Side-chain changes in a nanobody directed at sporulation protein YabP

The target is sporulation protein YabP from Eubacteriales, or possibly one domain of it: MDDIKAAKTKPHSINLEGREKLYITGITDVDSFNDTTVIVGTQMGELVIKGEELSISNLDVENGDVMIKGLIHSMVYESKAVNKSEKGFFKSLFK

The starting binder is a nanobody (VHH): QVQLVESGGGLVQAGGSLRLSCAASGSTSSIKLMGWYRQAPGKQRDFLAVILGNSQTNYADSVKGRFTISRDNAKNTAYLQMNSLKVEDTAVYYCAALKRGELRSSYWGQGTQVTVSS

Folding the sequences together gives this model.
Amino acid sequence: MDDIKAAKTKPHSINLEGREKLYITGITDVDSFNDTTVIVGTQMGELVIKGEELSISNLDVENGDVMIKGLIHSMVYESKAVNKSEKGFFKSLFK
Amino acid sequence: QVQLVESGGGLVQAGGSLRLSCAASGSTSSIKLMGWYRQAPGKQRDFLAVILGNSQTNYADSVKGRFTISRDNAKNTAYLQMNSLKVEDTAVYYCAALKRGELRSSYWGQGTQVTVSS
Repeated sequence: MDDIKAAKTKPHSINLEGREKLYITGITDVDSFNDTTVIVGTQMGELVIKGEELSISNLDVENGDVMIKGLIHSMVYESKAVNKSEKGFFKSLFK
Repeated sequence: QVQLVESGGGLVQAGGSLRLSCAASGSTSSIKLMGWYRQAPGKQRDFLAVILGNSQTNYADSVKGRFTISRDNAKNTAYLQMNSLKVEDTAVYYCAALKRGELRSSYWGQGTQVTVSS
């Protein structure tokens, strides 16, 4: 299918169904996972997912897709994804 | 830069066990995760299990309790212990690895056939 071939260039997106099924595209890395926390790298930055009984039900590292099941509590992007000026700002606060 | 070679497939009777191995070679120092997948004829590739370098693991529901993923970081090898095999487990089994980099760096083996007979 043509849509499958185009998915390799697809931007980052999130689709959450019923707070129990989470589809993510545009991942670039999988940093950590357990039953309460999943951390993935995305084109738009590191994404931290918190919840209960979390599991990865599908991981397509070639196309950059992941499906997570479990009760989703939060999804938070970390600041390192946006640009270097934000990282420099935080460093300057600690000098 | 990374090559993956699966081994340990073959013919086994239902109820039996097999252990698959996936040896990684080449530029292996930045491999972050290794995983197992399978594809039966006419079906989509199924995710089975994944393991990180820190030994965190995750399993698809269809194999939880029957399959165990492990890895030997010194040998850059992942294993899939498959117990209580069923005819439905018949498939080509693939190993995959994800390597950190500026671009997505994923690698796949050629696959090993597992056939479960009744």

The site lies mainly on two stretches of the target, both largely strand. The first, I27 to N34, includes the acidic D29 and D31 and the aromatic F33. The second, S55 to G64, includes the aliphatic I56 and L59 and a loop beginning at V61. Residues are numbered sequentially along each chain, without an antibody scheme. Every structure, gain, loss and neutral effect described here is a computational estimate, not a measurement.

1. S106A, in CDR3, is predicted to be advantageous and is carried forward. The starting nanobody cannot be placed reliably on the target, whereas the mutant settles with A106 against target V61. Removing the hydroxyl plausibly suits this nonpolar neighbour, although there are no earlier contacts to compare.

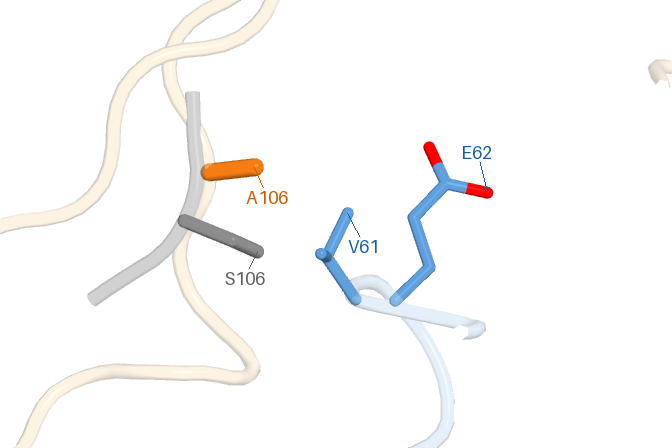
S106A beside target V61 and E62, with the old side chain gray, the new one orange and target residues blue. Here and below, any dashes link polar atoms that lie close in one sampled model; a bond that most other predictions lack is treated as absent in the text.

2. With T57S+L98Y, predicted binding is improved, and both changes are kept. In CDR3, L98 rests on target V61, while Y98 lies against target D29 and hydrogen-bonds to it and to the backbone of target V30. CDR2 position 57 only grazes target F33 with either side chain. The tyrosine's polar bonds may outweigh the packing lost at binder F47, Q56 and L103, but the two changes are not tested separately.

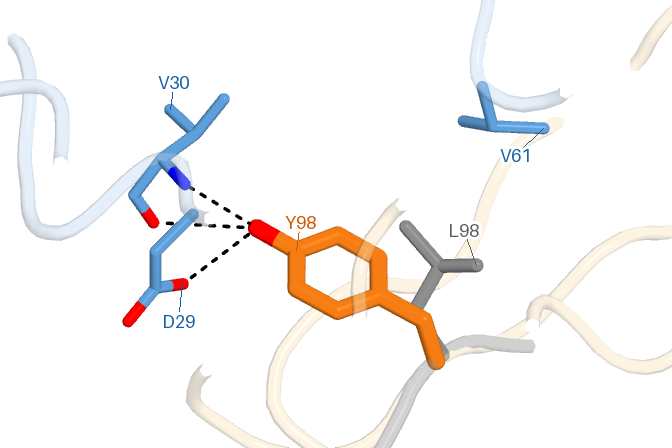
L98Y with target D29, V30 and V61.

3. For K32I+N58D, the predicted effect is strongly negative, and the pair is dropped. In CDR1, K32 forms salt bridges with target D29 and D31. In CDR2, binder N58 fits against target F33, S55 and I56 and bonds to the I56 backbone. The mutant has no dependable pose. Removing a positive charge and adding a negative one probably suits this acidic site poorly.

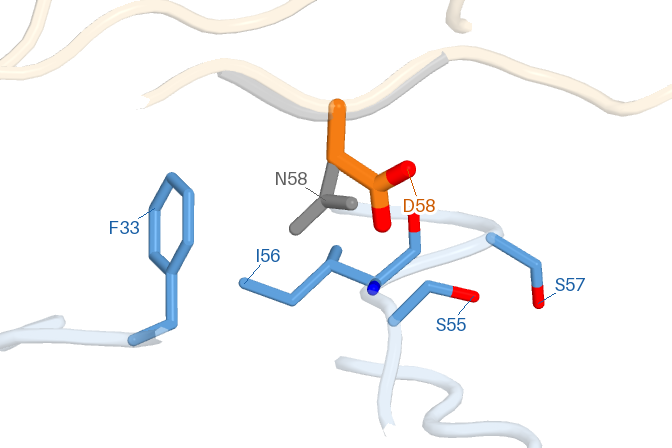
N58D, laid onto the earlier design's pose, near target F33, S55, I56 and S57.

4. Q56D+S57Y reduces predicted binding, so mutant 2 remains the best design so far. In CDR2, Q56 hydrogen-bonds to the backbone of target F33. D56 keeps contact with that residue but loses the bond, perhaps because a carboxylate lacks the amide's donor. The larger Y57 still only brushes target F33.

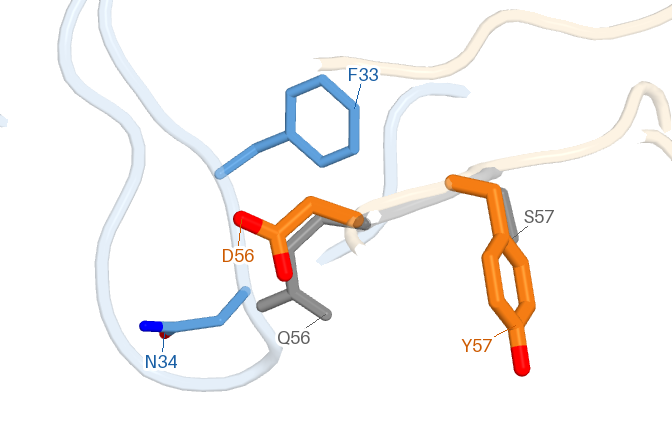
Q56D+S57Y beside target F33 and N34.

5. The CDR3 pair R100K+L103P is predicted to be damaging and is not retained. Either basic residue at position 100 makes only marginal contact with target D29. L103, however, sits against target I27, T28 and V61 and pairs its backbone with that of T28. P103 keeps only the packing on T28. Proline has a shorter reach and no backbone NH, which could account for both losses.

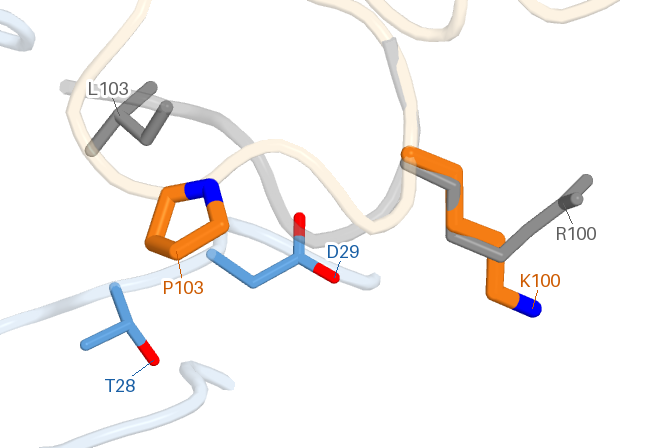
R100K+L103P near target T28 and D29, with the old binder laid onto the new pose.

6. Y98R+G101H has a negative predicted effect and is set aside. R98 trades the tyrosine's bonds with target D29 and V30 for bonds to the backbone of target I27 and V61. H101 adds a bond to target D29, but salt bridges from binder K32 to target D31 and from binder R45 to target E62 disappear. The new bonds apparently fail to repay those displaced.

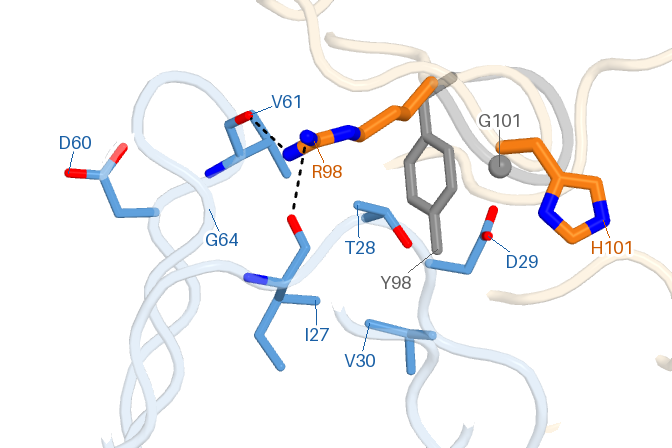
Y98R+G101H among target I27, D29, V30, V61 and their neighbours.

7. With S30G+K32H, in CDR1, predicted binding is greatly improved, giving a new best design so far. Binder position 30 makes no lasting contact in either form. H32 gives up the lysine's salt bridges, stays against target D31 and bonds to the backbone of both target V30 and D31. Binder Y98 gains packing on target V61, and L103 on target D29. Histidine may fit the exposed backbone better, while glycine may let the loop relax, but their shares are unresolved.

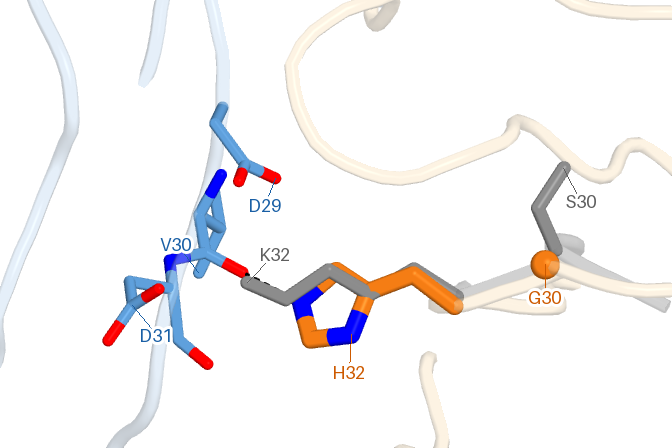
S30G+K32H with target D29, V30 and D31.

8. R100N+R104H leaves predicted binding essentially unchanged and is not adopted. In mutant 7, R100 forms salt bridges with target D29 and D31, whereas N100 scarcely reaches D29. Position 104 shifts from target E62 and N63 to target I27 and T28, making a bond to the backbone in each place. Either the new contacts compensate, or the bridges contribute little overall.

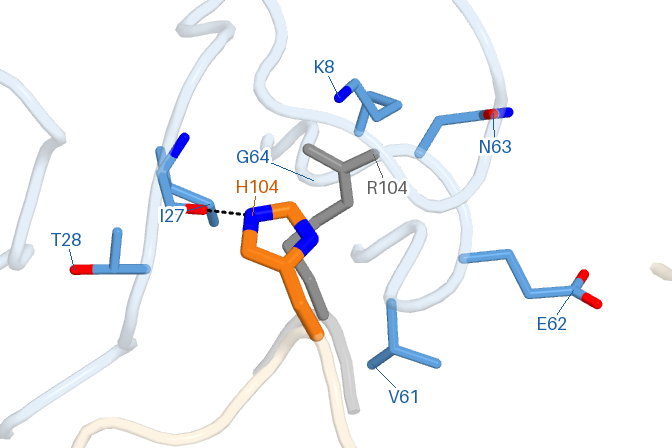
R104H amid target I27, T28, E62, N63 and nearby residues.

9. Q56L+S57R is predicted to be severely damaging and is discarded. L56 touches target F33, but its side chain cannot bond to the backbone, and R57 hardly engages the target. Packing also lapses between binder L33 and target L59 and between Y98 and target V61, while L33 now meets target V30. This suggests a disturbance reaching beyond CDR2.

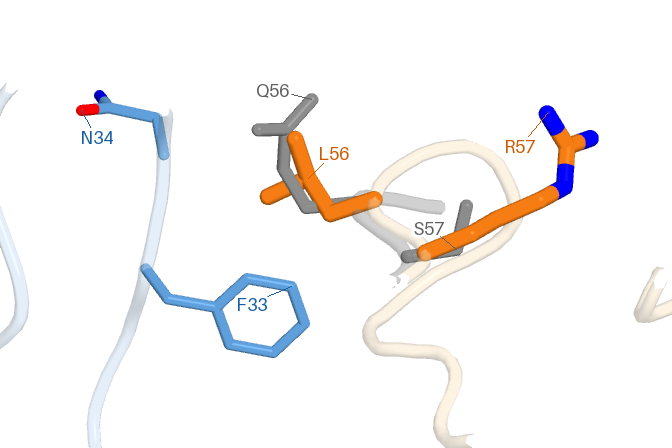
Q56L+S57R next to target F33 and N34.

10. Q56N is predicted to be tolerated, with no clear gain, so mutant 7 stands. The shorter amide preserves both the packing on target F33 and the bond to its backbone. Binder N58 adds a bond to target S55, while Y98 leaves target V61. At position 56, the amide group appears to matter more than the exact length.

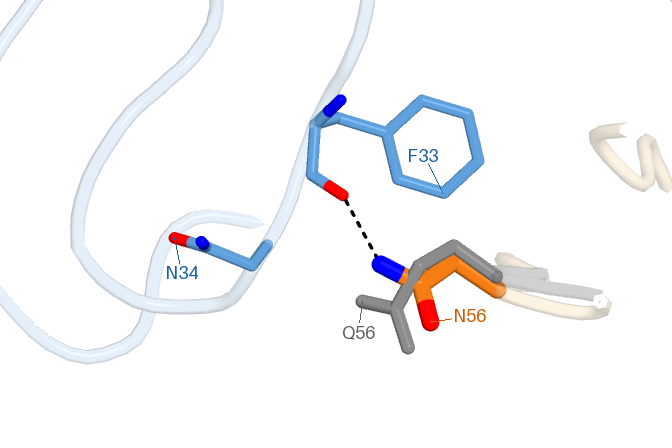
Q56N beside target F33 and N34.

11. Y59W+G101S sharply reduces predicted binding and is not kept. Both aromatic residues at CDR2 position 59 only skim target I56, and S101 retains glycine's backbone bond to target D29. Elsewhere, Y98 loses target V61 and R104 loses its bond to the backbone of target E62. The local contacts do not explain so large an effect, though CDR3 may need glycine's conformational freedom.

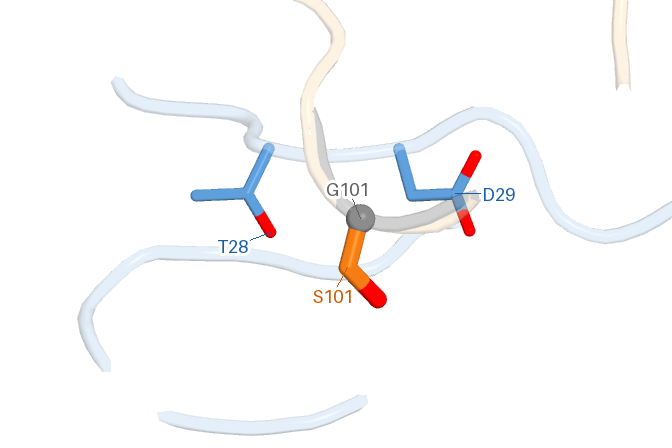
G101S with target T28 and D29.

12. For S57T+Y98W, the predicted effect is negative, and mutant 7 stays in place. T57 remains at the fringe of target F33. W98 still bonds to target D29 and lies against target L59 and V61, but the bond to the target V30 backbone is gone, and binder L33 loses its contact with L59. The bulkier ring may crowd L33 while reproducing only part of tyrosine's bonding.

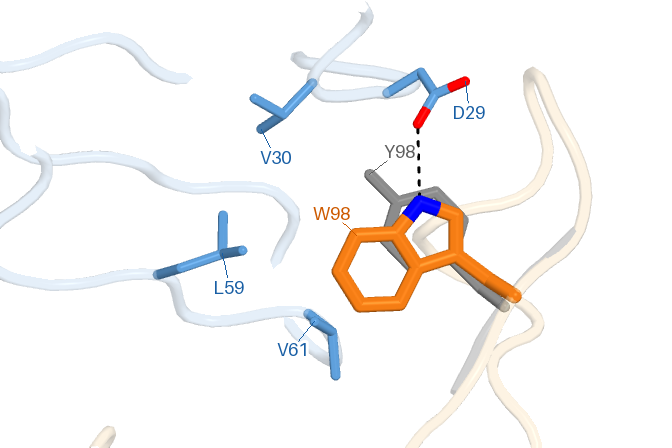
Y98W among target D29, V30, L59 and V61.

13. N58D+R100W is predicted to be highly damaging and is rejected. It replaces the amide that bonds to the target I56 backbone and the arginine that pairs with target D29 and D31, and no reliable pose remains. Mutant 3 likewise combines N58D with the loss of a positive charge, so the aspartate, the overall charge shift or both could be responsible.

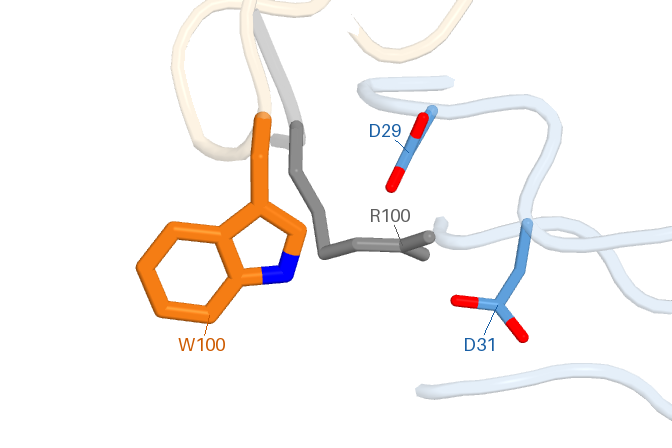
R100W, laid onto the earlier design's pose, near target D29 and D31.

14. With Q56L alone, predicted binding is reduced, and glutamine stays. The bond to the target F33 backbone disappears, and the contacts of binder L33 and Y98 shift as in mutant 9. Set beside the tolerated Q56N, this supports a role for the amide's hydrogen bond. The heavier loss in mutant 9 suggests an added cost from S57R, which the contacts do not explain.

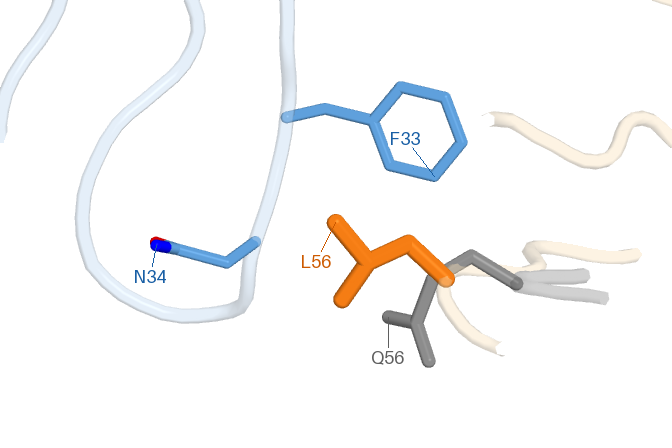
Q56L with target F33 and N34.

15. L52V+Y98H has a large negative predicted effect and is not carried forward. In CDR2, V52 keeps leucine's contacts with target S32 and F33 and adds target V30. H98 touches target V61 but loses the bonds to target D29 and V30, perhaps because it is too short. Binder V50 also loses its packing on target F33, and Q56 its bond there. Fresh nonpolar contacts elsewhere seem unable to compensate.

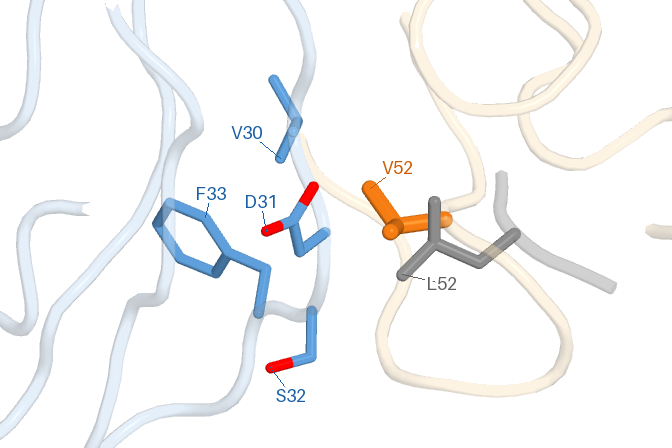
L52V beside target V30, D31, S32 and F33.

16. N58Q+R100Y leaves predicted binding about the same and is not taken up. Q58 reproduces asparagine's packing and its bond to the target I56 backbone. Y100 replaces the salt bridges with packing and a hydrogen bond at target D31. As in mutant 8, a charge at position 100 appears dispensable.

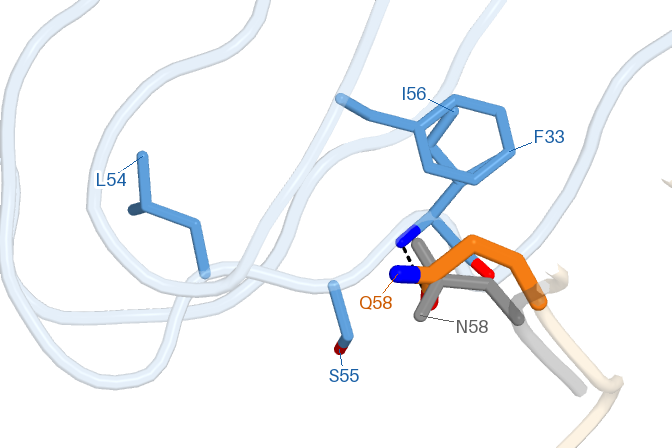
N58Q with target F33, L54, S55 and I56.

The best design overall is mutant 7, which carries S30G+K32H+T57S+L98Y+S106A. Its interface is modelled with confidence, and its predicted binding is greatly improved over the start.

Its sequence is: QVQLVESGGGLVQAGGSLRLSCAASGSTSGIHLMGWYRQAPGKQRDFLAVILGNSQSNYADSVKGRFTISRDNAKNTAYLQMNSLKVEDTAVYYCAAYKRGELRSAYWGQGTQVTVSS

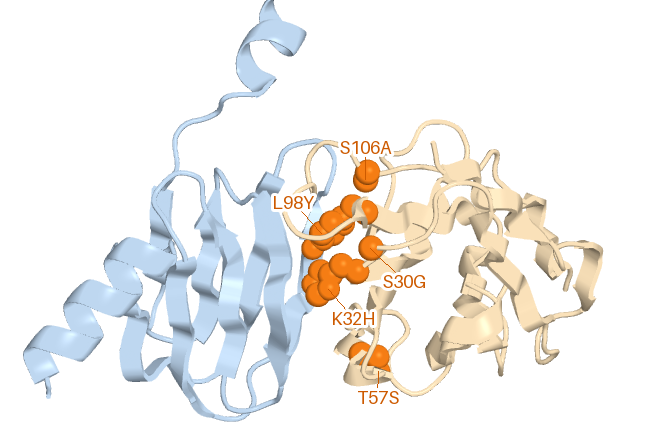
The whole final complex, with the target pale blue, the binder pale orange and side chains that differ from the start shown as orange spheres.

Against this target, the predictions favor a binder that hydrogen-bonds to exposed backbone. Along target T28 to D31, they favor histidine at binder position 32, tested only together with G30, and tyrosine at 98, which reaches both target D29 and the V30 backbone. Binder G101 and L103 add main-chain bonds to the same stretch. At binder positions 56 and 58, neutral amides of either length suit the backbone of target F33 and I56.

Nonpolar contacts complete the modelled interface. A small A106 joins L103 and W108 around target V61, binder L33 and F47 cover target L59, and binder V50 and L52 meet target F33. The salt bridges from binder positions 32 and 100 appear replaceable.

The predictions argue against losing the amide at binder position 56. With less certainty, because the evidence comes from paired changes, they also disfavor aspartate at 58, arginine at 57, proline at 103 and replacement of Y98 or G101.